Designing a nanobody against a YgiT-type zinc finger protein

The target is the YgiT-type zinc finger domain protein from Methanocella conradii: MAQYRCCFCNGKRKRGKADYMIKLGEEVIIIKNVPVLICENCGERFYSLGVSRKMEKIIKAYREGTIPLAASKTILATEIAFSTNMAAFSA

The starting nanobody is: QVQLVESGGGLVQAGGSLRLACIASGRTDDIFVVAWFRQAPGKEREFVAAINVIFGSTYYGESVKGRFTISRDNAKNTVYLQMNRLKPEDTAVYFCAASLWYSRRISSPKLYDFWGQGTQVTVSS

Structure prediction before any mutation:
């Protein structure tokens, strides 16, 4: 089995890093720089079991409040409802 | 190196229920995603459901959403498909499939490297 080939387009899969966004109820967590294989032709991302097990441990630690403050960074987010009246902005 | 065996297929009346099982053997420690596909005669293979065995996330084809439930047992070697409110159009050979990788294209048969032989489900009117 050619584990270096994308099963969708047969392009070469290359090692890369990607941010993984996870919605936990009303919170959103971004796990930065997750190791991933990325197809150089179609861009499809492939996550292995081992990487996913580490992400699971990070999520558990976050929920239990054991992530040190120095290991995390809070960023600004803005929520805009779809019902927002766009006519007020185009004038 | 991974073998998948389906069980639980059979003949059932419309409105009835069946529970399929997919039993994995061999090198099962690396299985990340398990899915069910089905194929009726003369039709293309259709995605039914999938489960990410690490996070427990489930995915369903539109035609079965709300009627079918995919789950796994706590011992991790068996994945189930509970099929409720069965219709004649659910008649097909049901295949279990497994992948060592997660990808957002989870409904594509191309993601899956390991396939069972299939089990027939027939829903009579």
């Amino acid at each position: 089995m050619a584990q270096y080939r994308c099963c969708f387009c047969n392009g070469k899969r290359k090692r890369g890093k990607a941010d993984y966004m996870i919605k936990l109820g009303e919170e959103v967590i971004i796990i930065k720089n997750v190791p991933v294989l990325i197809c150089e032709n179609c861009g499809e991302r492939f996550y292995s079991l081992g990487v996913s097990r580490k992400m699971e441990k990070i999520i558990k630690a976050y929920r239990e409040g054991t992530i040190p403050l120095a290991a995390s960074k809070t960023i600004l987010a803005t929520e805009i409802a779809f019902s927002t009246n766009m006519a007020a902005f185009s004038a | 190196q991974v073998q998948l065996v389906e069980s639980g297929g059979g003949l059932v009346q419309a409105g009835g229920s069946l529970r399929l099982a997919c039993i994995a053997s061999g090198r099962t420690d690396d299985i990340f995603v398990v899915a069910w596909f089905r194929q009726a005669p003369g039709k293309e293979r259709e995605f039914v459901a999938a489960i990410n065995v690490i996070f427990g996330s489930t995915y369903y084809g539109e035609s079965v959403k709300g009627r079918f439930t995919i789950s796994r047992d706590n011992a991790k070697n068996t994945v189930y498909l509970q099929m409720n409110r069965l219709k004649p159009e659910d008649t097909a050979v049901y295949f279990c499939a497994a992948s060592l990788w997660y990808s957002r294209r989870i409904s594509s048969p191309k993601l899956y490297d390991f396939w069972g032989q299939g089990t027939q489900v027939t829903v009579s009117s």

All structures and binding effects here are model predictions, not experimental findings.

The first step changes the binder's arginine 105, in CDR3 (numbering sequentially along each chain), to valine. Set against the starting design, the variant is predicted to be a weaker binder. Neither settles into a reliable pose, so no contact explains the difference.

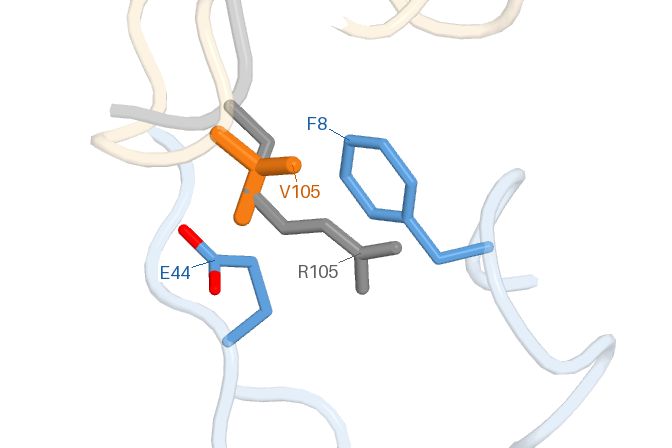
Arginine 105 to valine near target Phe8 and Glu44, with the old side chain gray, the new one orange and target residues blue. The close-ups each come from a single predicted structure, whose polar contacts are dashed; the text counts only contacts that most of the models share.

Next, isoleucine 54 in CDR2 becomes phenylalanine. The variant is predicted to perform on par with the starting design. Its placement remains uncertain, and the isoleucine stays.

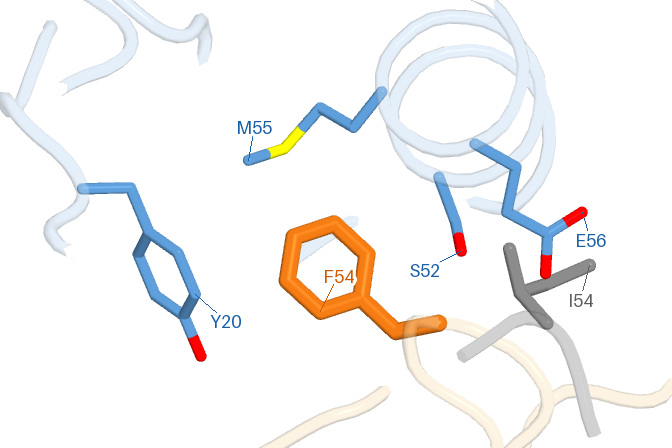
Isoleucine 54 to phenylalanine, the old binder laid onto the new pose, with target Tyr20, Ser52, Met55 and Glu56.

Arginine 105 now changes to tryptophan. Modelled with the target, this variant is seemingly a weaker binder. Again there is no dependable pose to interpret, and the starting sequence remains the working design.

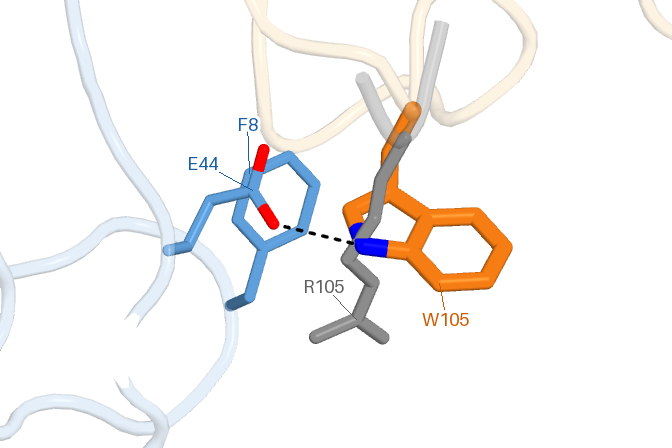
Arginine 105 to tryptophan, with target Phe8 and Glu44.

The next step changes tryptophan 101 in CDR3 to glutamate. The prediction is that this strengthens binding. A defined pose appears, with Glu101 forming a salt bridge to the target's Arg13 and resting against its Phe46 and Ser48. Pairing opposite charges, which tryptophan cannot do, plausibly fixes the loop in place. This becomes the working design.

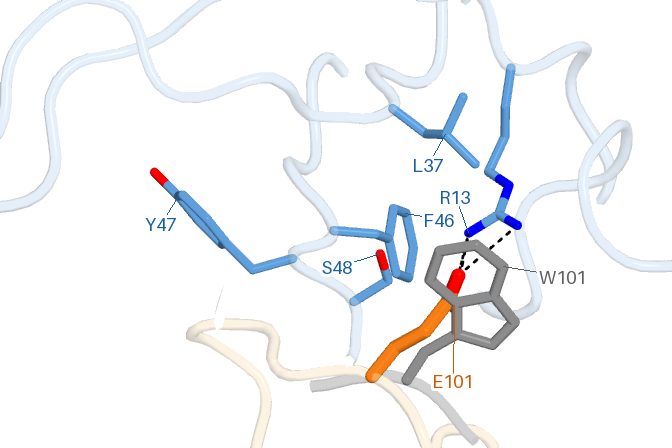
Tryptophan 101 to glutamate, with target Arg13, Leu37, Phe46, Tyr47 and Ser48.

Its CDR3 neighbour, tyrosine 102, then becomes alanine. Compared with the working design, the variant is predicted to be a far weaker binder. Tyr102 lies against the target's Tyr20 and Tyr47 and makes a backbone-to-backbone hydrogen bond with Tyr47, whereas the alanine variant has no clear pose. Alanine could make the same backbone bond, so the missing ring is the likelier cause.

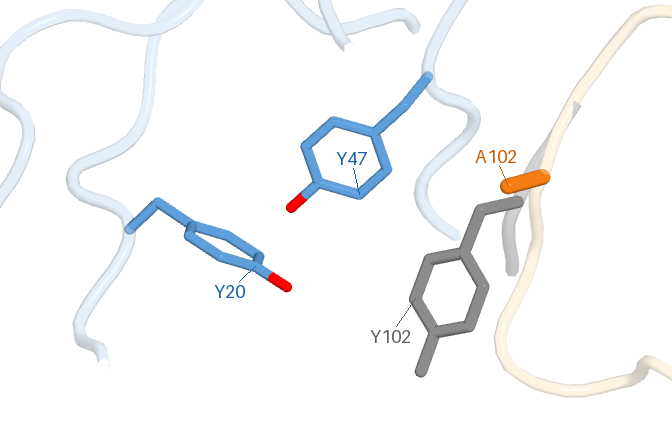
Tyrosine 102 to alanine, with target Tyr20 and Tyr47.

In CDR1, aspartate 29 changes to leucine. The variant is expected to perform about as well as the working design. Both side chains only graze the target's Leu49 and Arg53, suggesting that this edge position contributes little. The aspartate stays.

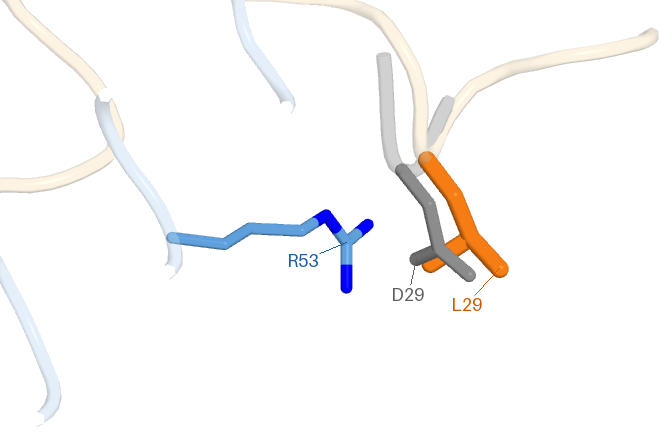
Aspartate 29 to leucine, with target Arg53.

Glutamate 101 and arginine 105 both become tyrosine. In the model, this variant appears to be a much weaker binder. The pose dissolves, taking with it Glu101's salt bridge to target Arg13 and Arg105's contacts with target Phe8 and Glu44. Each change removes a charge beside an opposite one, so either could be responsible.

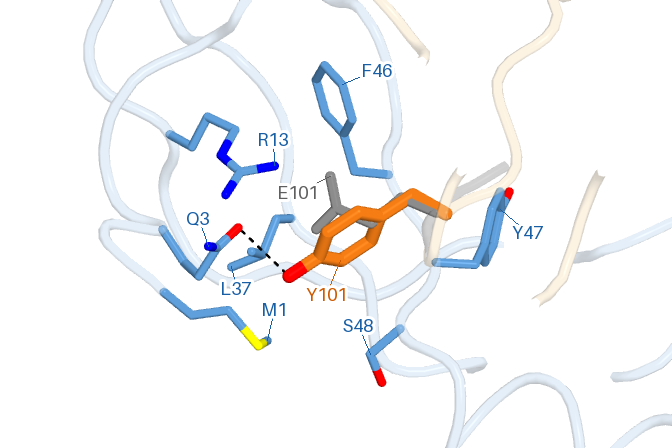
Glutamate 101 to tyrosine, with target residues including Arg13, Phe46 and Ser48.

Serine 103 in CDR3 changes to arginine. This is predicted to weaken binding greatly. The serine nestles among the target's Phe8, Glu44 and Phe46 and hydrogen bonds to Glu44, while the variant cannot be placed reliably. Arginine might seem a good partner for that glutamate, but it is probably too bulky for the space.

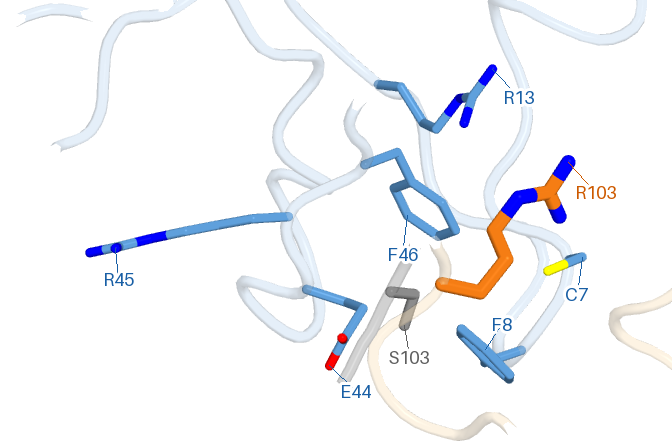
Serine 103 to arginine, laid onto the earlier pose, with target residues including Phe8, Glu44 and Phe46.

Tyrosine 102 now becomes lysine. Next to the working design, the variant is a far weaker binder in the prediction. The packing against target Tyr20 and Tyr47 disappears along with the pose. A flexible, charged chain is apparently no substitute for a flat ring here.

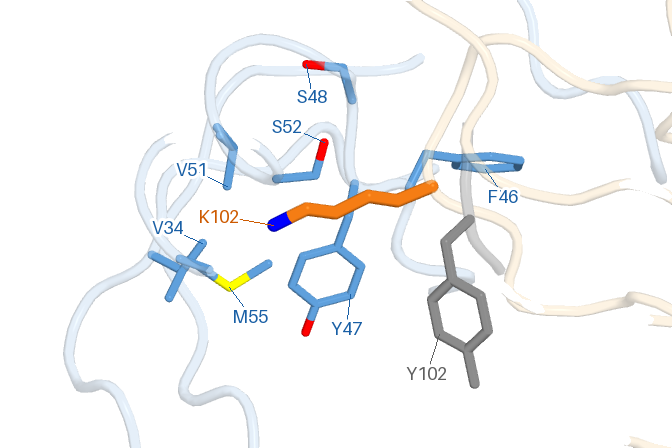
Tyrosine 102 to lysine, laid onto the earlier pose, with target residues including Phe46, Tyr47 and Met55.

The following step pairs tyrosine 102 to asparagine with lysine 110 to histidine, both in CDR3. The variant is predicted to perform far worse than the working design. No stable pose remains, so Tyr102's contacts go, as does Lys110's with target Phe8. Losing the ring could suffice, given the other changes at 102, which leaves the histidine's effect unknown.

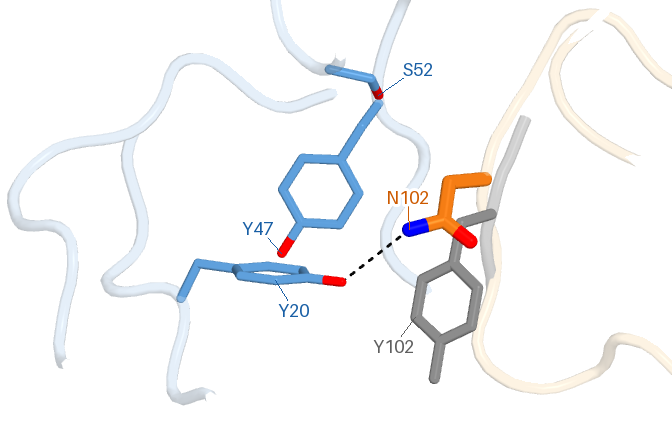
Tyrosine 102 to asparagine, with target Tyr20, Tyr47 and Ser52.

Leucine 100 in CDR3 changes to isoleucine. Modelled in the complex, the variant is seemingly no different as a binder. Both isomers merely brush the target's Tyr47, Ser48 and Leu49, so moving a branch probably alters little. The leucine stays.

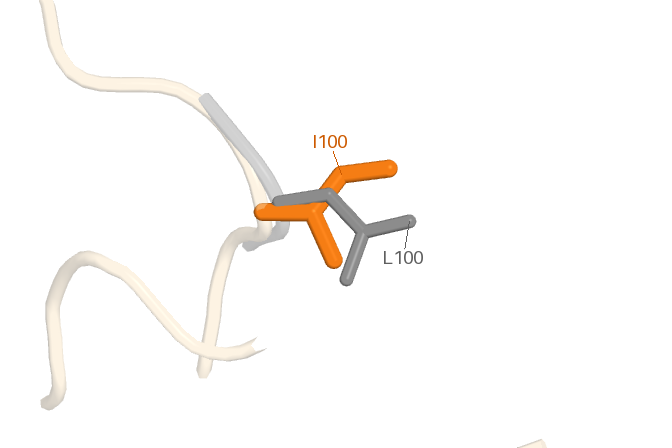
Leucine 100 to isoleucine, with no target residue close enough to draw.

Aspartate 30 in CDR1 and arginine 105 both become tyrosine. Together they are expected to weaken binding sharply. Asp30 sits against target Leu49, and Arg105 against target Phe8 and Glu44, but the variant finds no convincing pose. Every variant lacking Arg105 has fared worse, which casts suspicion on that change without clearing Tyr30.

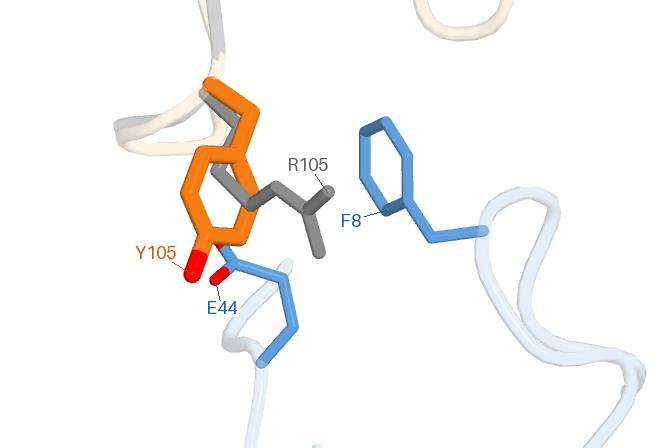
Arginine 105 to tyrosine, with target Phe8 and Glu44.

Next come phenylalanine 55 to leucine, in CDR2, and glutamate 101 to lysine. Set against the working design, this is predicted to be a much weaker binder. Phe55 covers a hydrophobic patch formed by the target's Tyr20, Ile22, Met55 and Ile59, and that contact vanishes with the pose. Lysine would also put a positive charge beside target Arg13, a plausible cause that this step does not isolate.

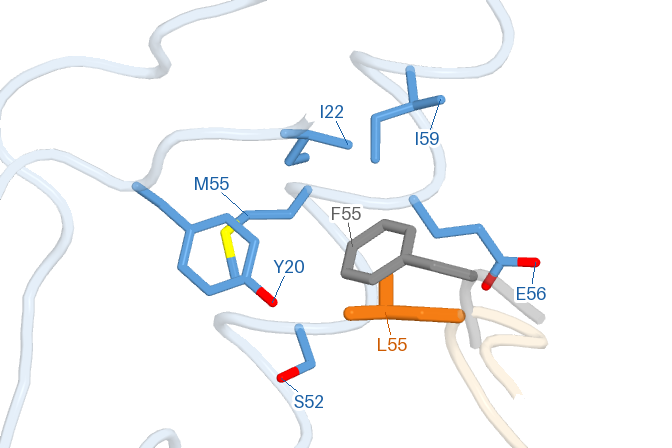
Phenylalanine 55 to leucine, with target residues including Tyr20, Ile22, Met55 and Ile59.

Phenylalanine 55 to leucine is then combined with valine 53 to aspartate, also in CDR2. The variant is predicted to perform better than the working design. Val53 has no consistent contact, while Asp53 lightly touches the target's Leu49 and Glu56. Leu55 keeps only target Ile59 from the patch that phenylalanine covered. These contacts do not explain the gain, and neither change can be credited alone. Both enter the working design.

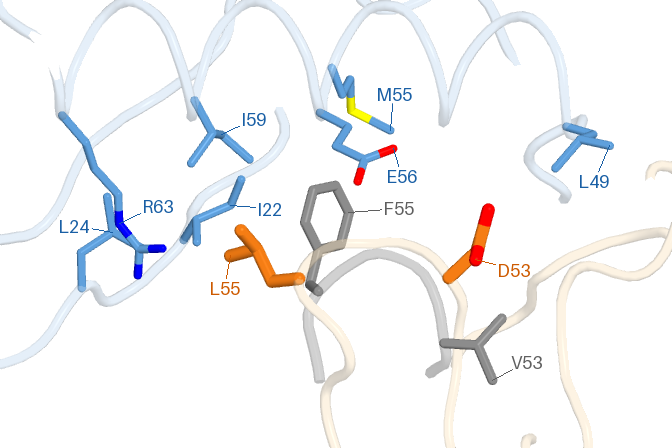
Phenylalanine 55 to leucine and valine 53 to aspartate, with target residues including Leu49, Glu56 and Ile59.

On this background, isoleucine 54 changes to phenylalanine again. The modelled variant is seemingly a stronger binder. Isoleucine rests only on target Ser52, but the ring also reaches the target's Tyr20, Ile22, Met55, Glu56 and Ile59. Backbone hydrogen bonds appear too, linking binder Asp53 to target Arg53 and binder Leu55 to target Glu56.

Phe54 appears to take over the patch that Phe55 largely vacated. That may be why the same change made no difference earlier, when position 55 still held a ring and the pose was unsettled. It is carried forward.

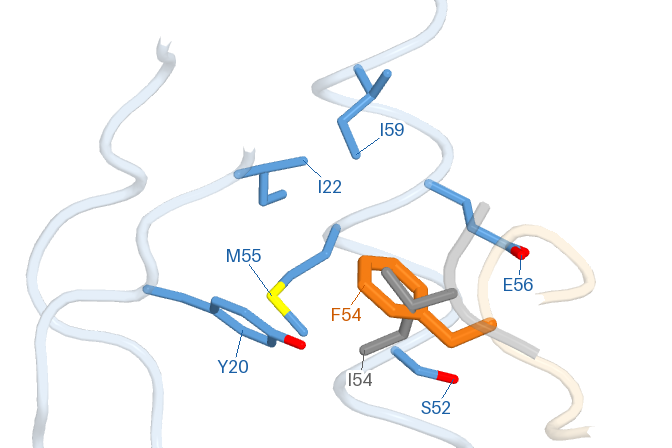
Isoleucine 54 to phenylalanine, with target Tyr20, Ile22, Ser52, Met55, Glu56 and Ile59.

Phenylalanine 32 in CDR1 becomes arginine, alongside glutamate 101 to lysine. The prediction is that binding weakens greatly. Phe32 lies across the target's Tyr47, Ser48, Leu49 and Ser52, and Glu101 pairs with its Arg13, but the variant loses the pose. Burying a charge in place of the ring and reversing the charge at 101 are both plausible causes.

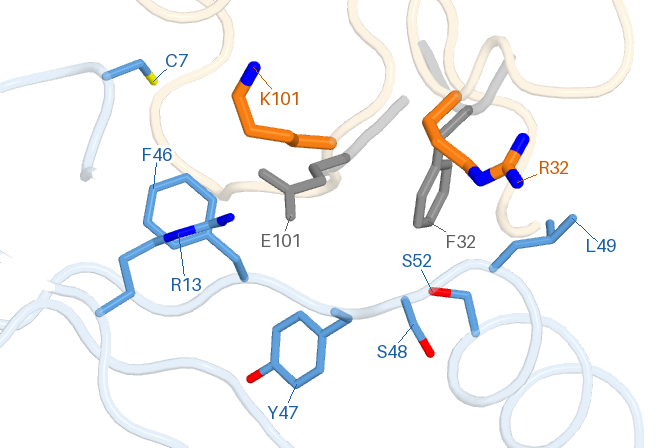
Phenylalanine 32 to arginine and glutamate 101 to lysine, with target residues including Arg13, Tyr47 and Leu49.

Valine 33 in CDR1 changes to isoleucine. Relative to the working design, the variant is predicted to be a weaker binder. Neither residue steadily touches the target, but others shift. Binder Phe32 loses target Tyr47 and Ser48, and binder Asp53 loses target Leu49. Meanwhile, binder Tyr102 gains packing and a hydrogen bond with target Tyr20, and binder Asp29 gains a backbone hydrogen bond with target Arg53. The extra bulk may nudge the loops, at a net cost, and the valine stays.

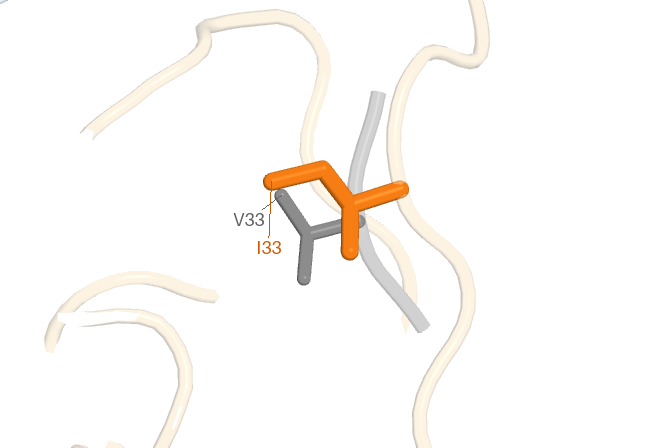
Valine 33 to isoleucine, with no target residue close enough to draw.

The best design therefore carries Asp53, Phe54, Leu55 and Glu101. It is predicted to bind far better than the start, with moderate confidence in its interface: QVQLVESGGGLVQAGGSLRLACIASGRTDDIFVVAWFRQAPGKEREFVAAINDFLGSTYYGESVKGRFTISRDNAKNTVYLQMNRLKPEDTAVYFCAASLEYSRRISSPKLYDFWGQGTQVTVSS

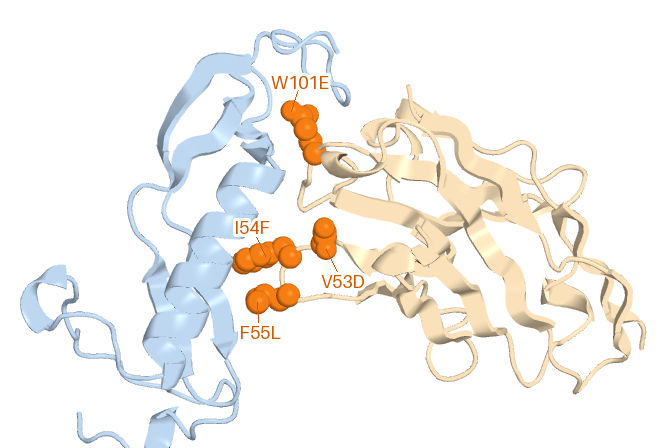
The final complex, with the target pale blue, the binder pale orange and the changed side chains as orange spheres.

In CDR3, the predictions favor glutamate at 101 facing target Arg13, tyrosine at 102 against target Tyr47, and a small polar residue at 103 to hydrogen bond with target Glu44. They also favor keeping Arg105 beside target Phe8 and Glu44, with binder Ser108, Lys110 and Leu111 gathered around that same Phe8.

In CDR2, they favor an aromatic ring at 54 on the target's Tyr20, Ile22, Met55 and Ile59 patch. It is flanked by Leu55 and by Asp53, which forms a salt bridge with target Arg53 in the final model. In CDR1, Phe32 covers the surface around target Leu49.

The predictions argue against removing the ring at 102, crowding 103, enlarging 33 or putting hydrophobic residues at 105. Positive charges at 32 and 101 also look unwise, though these appear only in paired changes.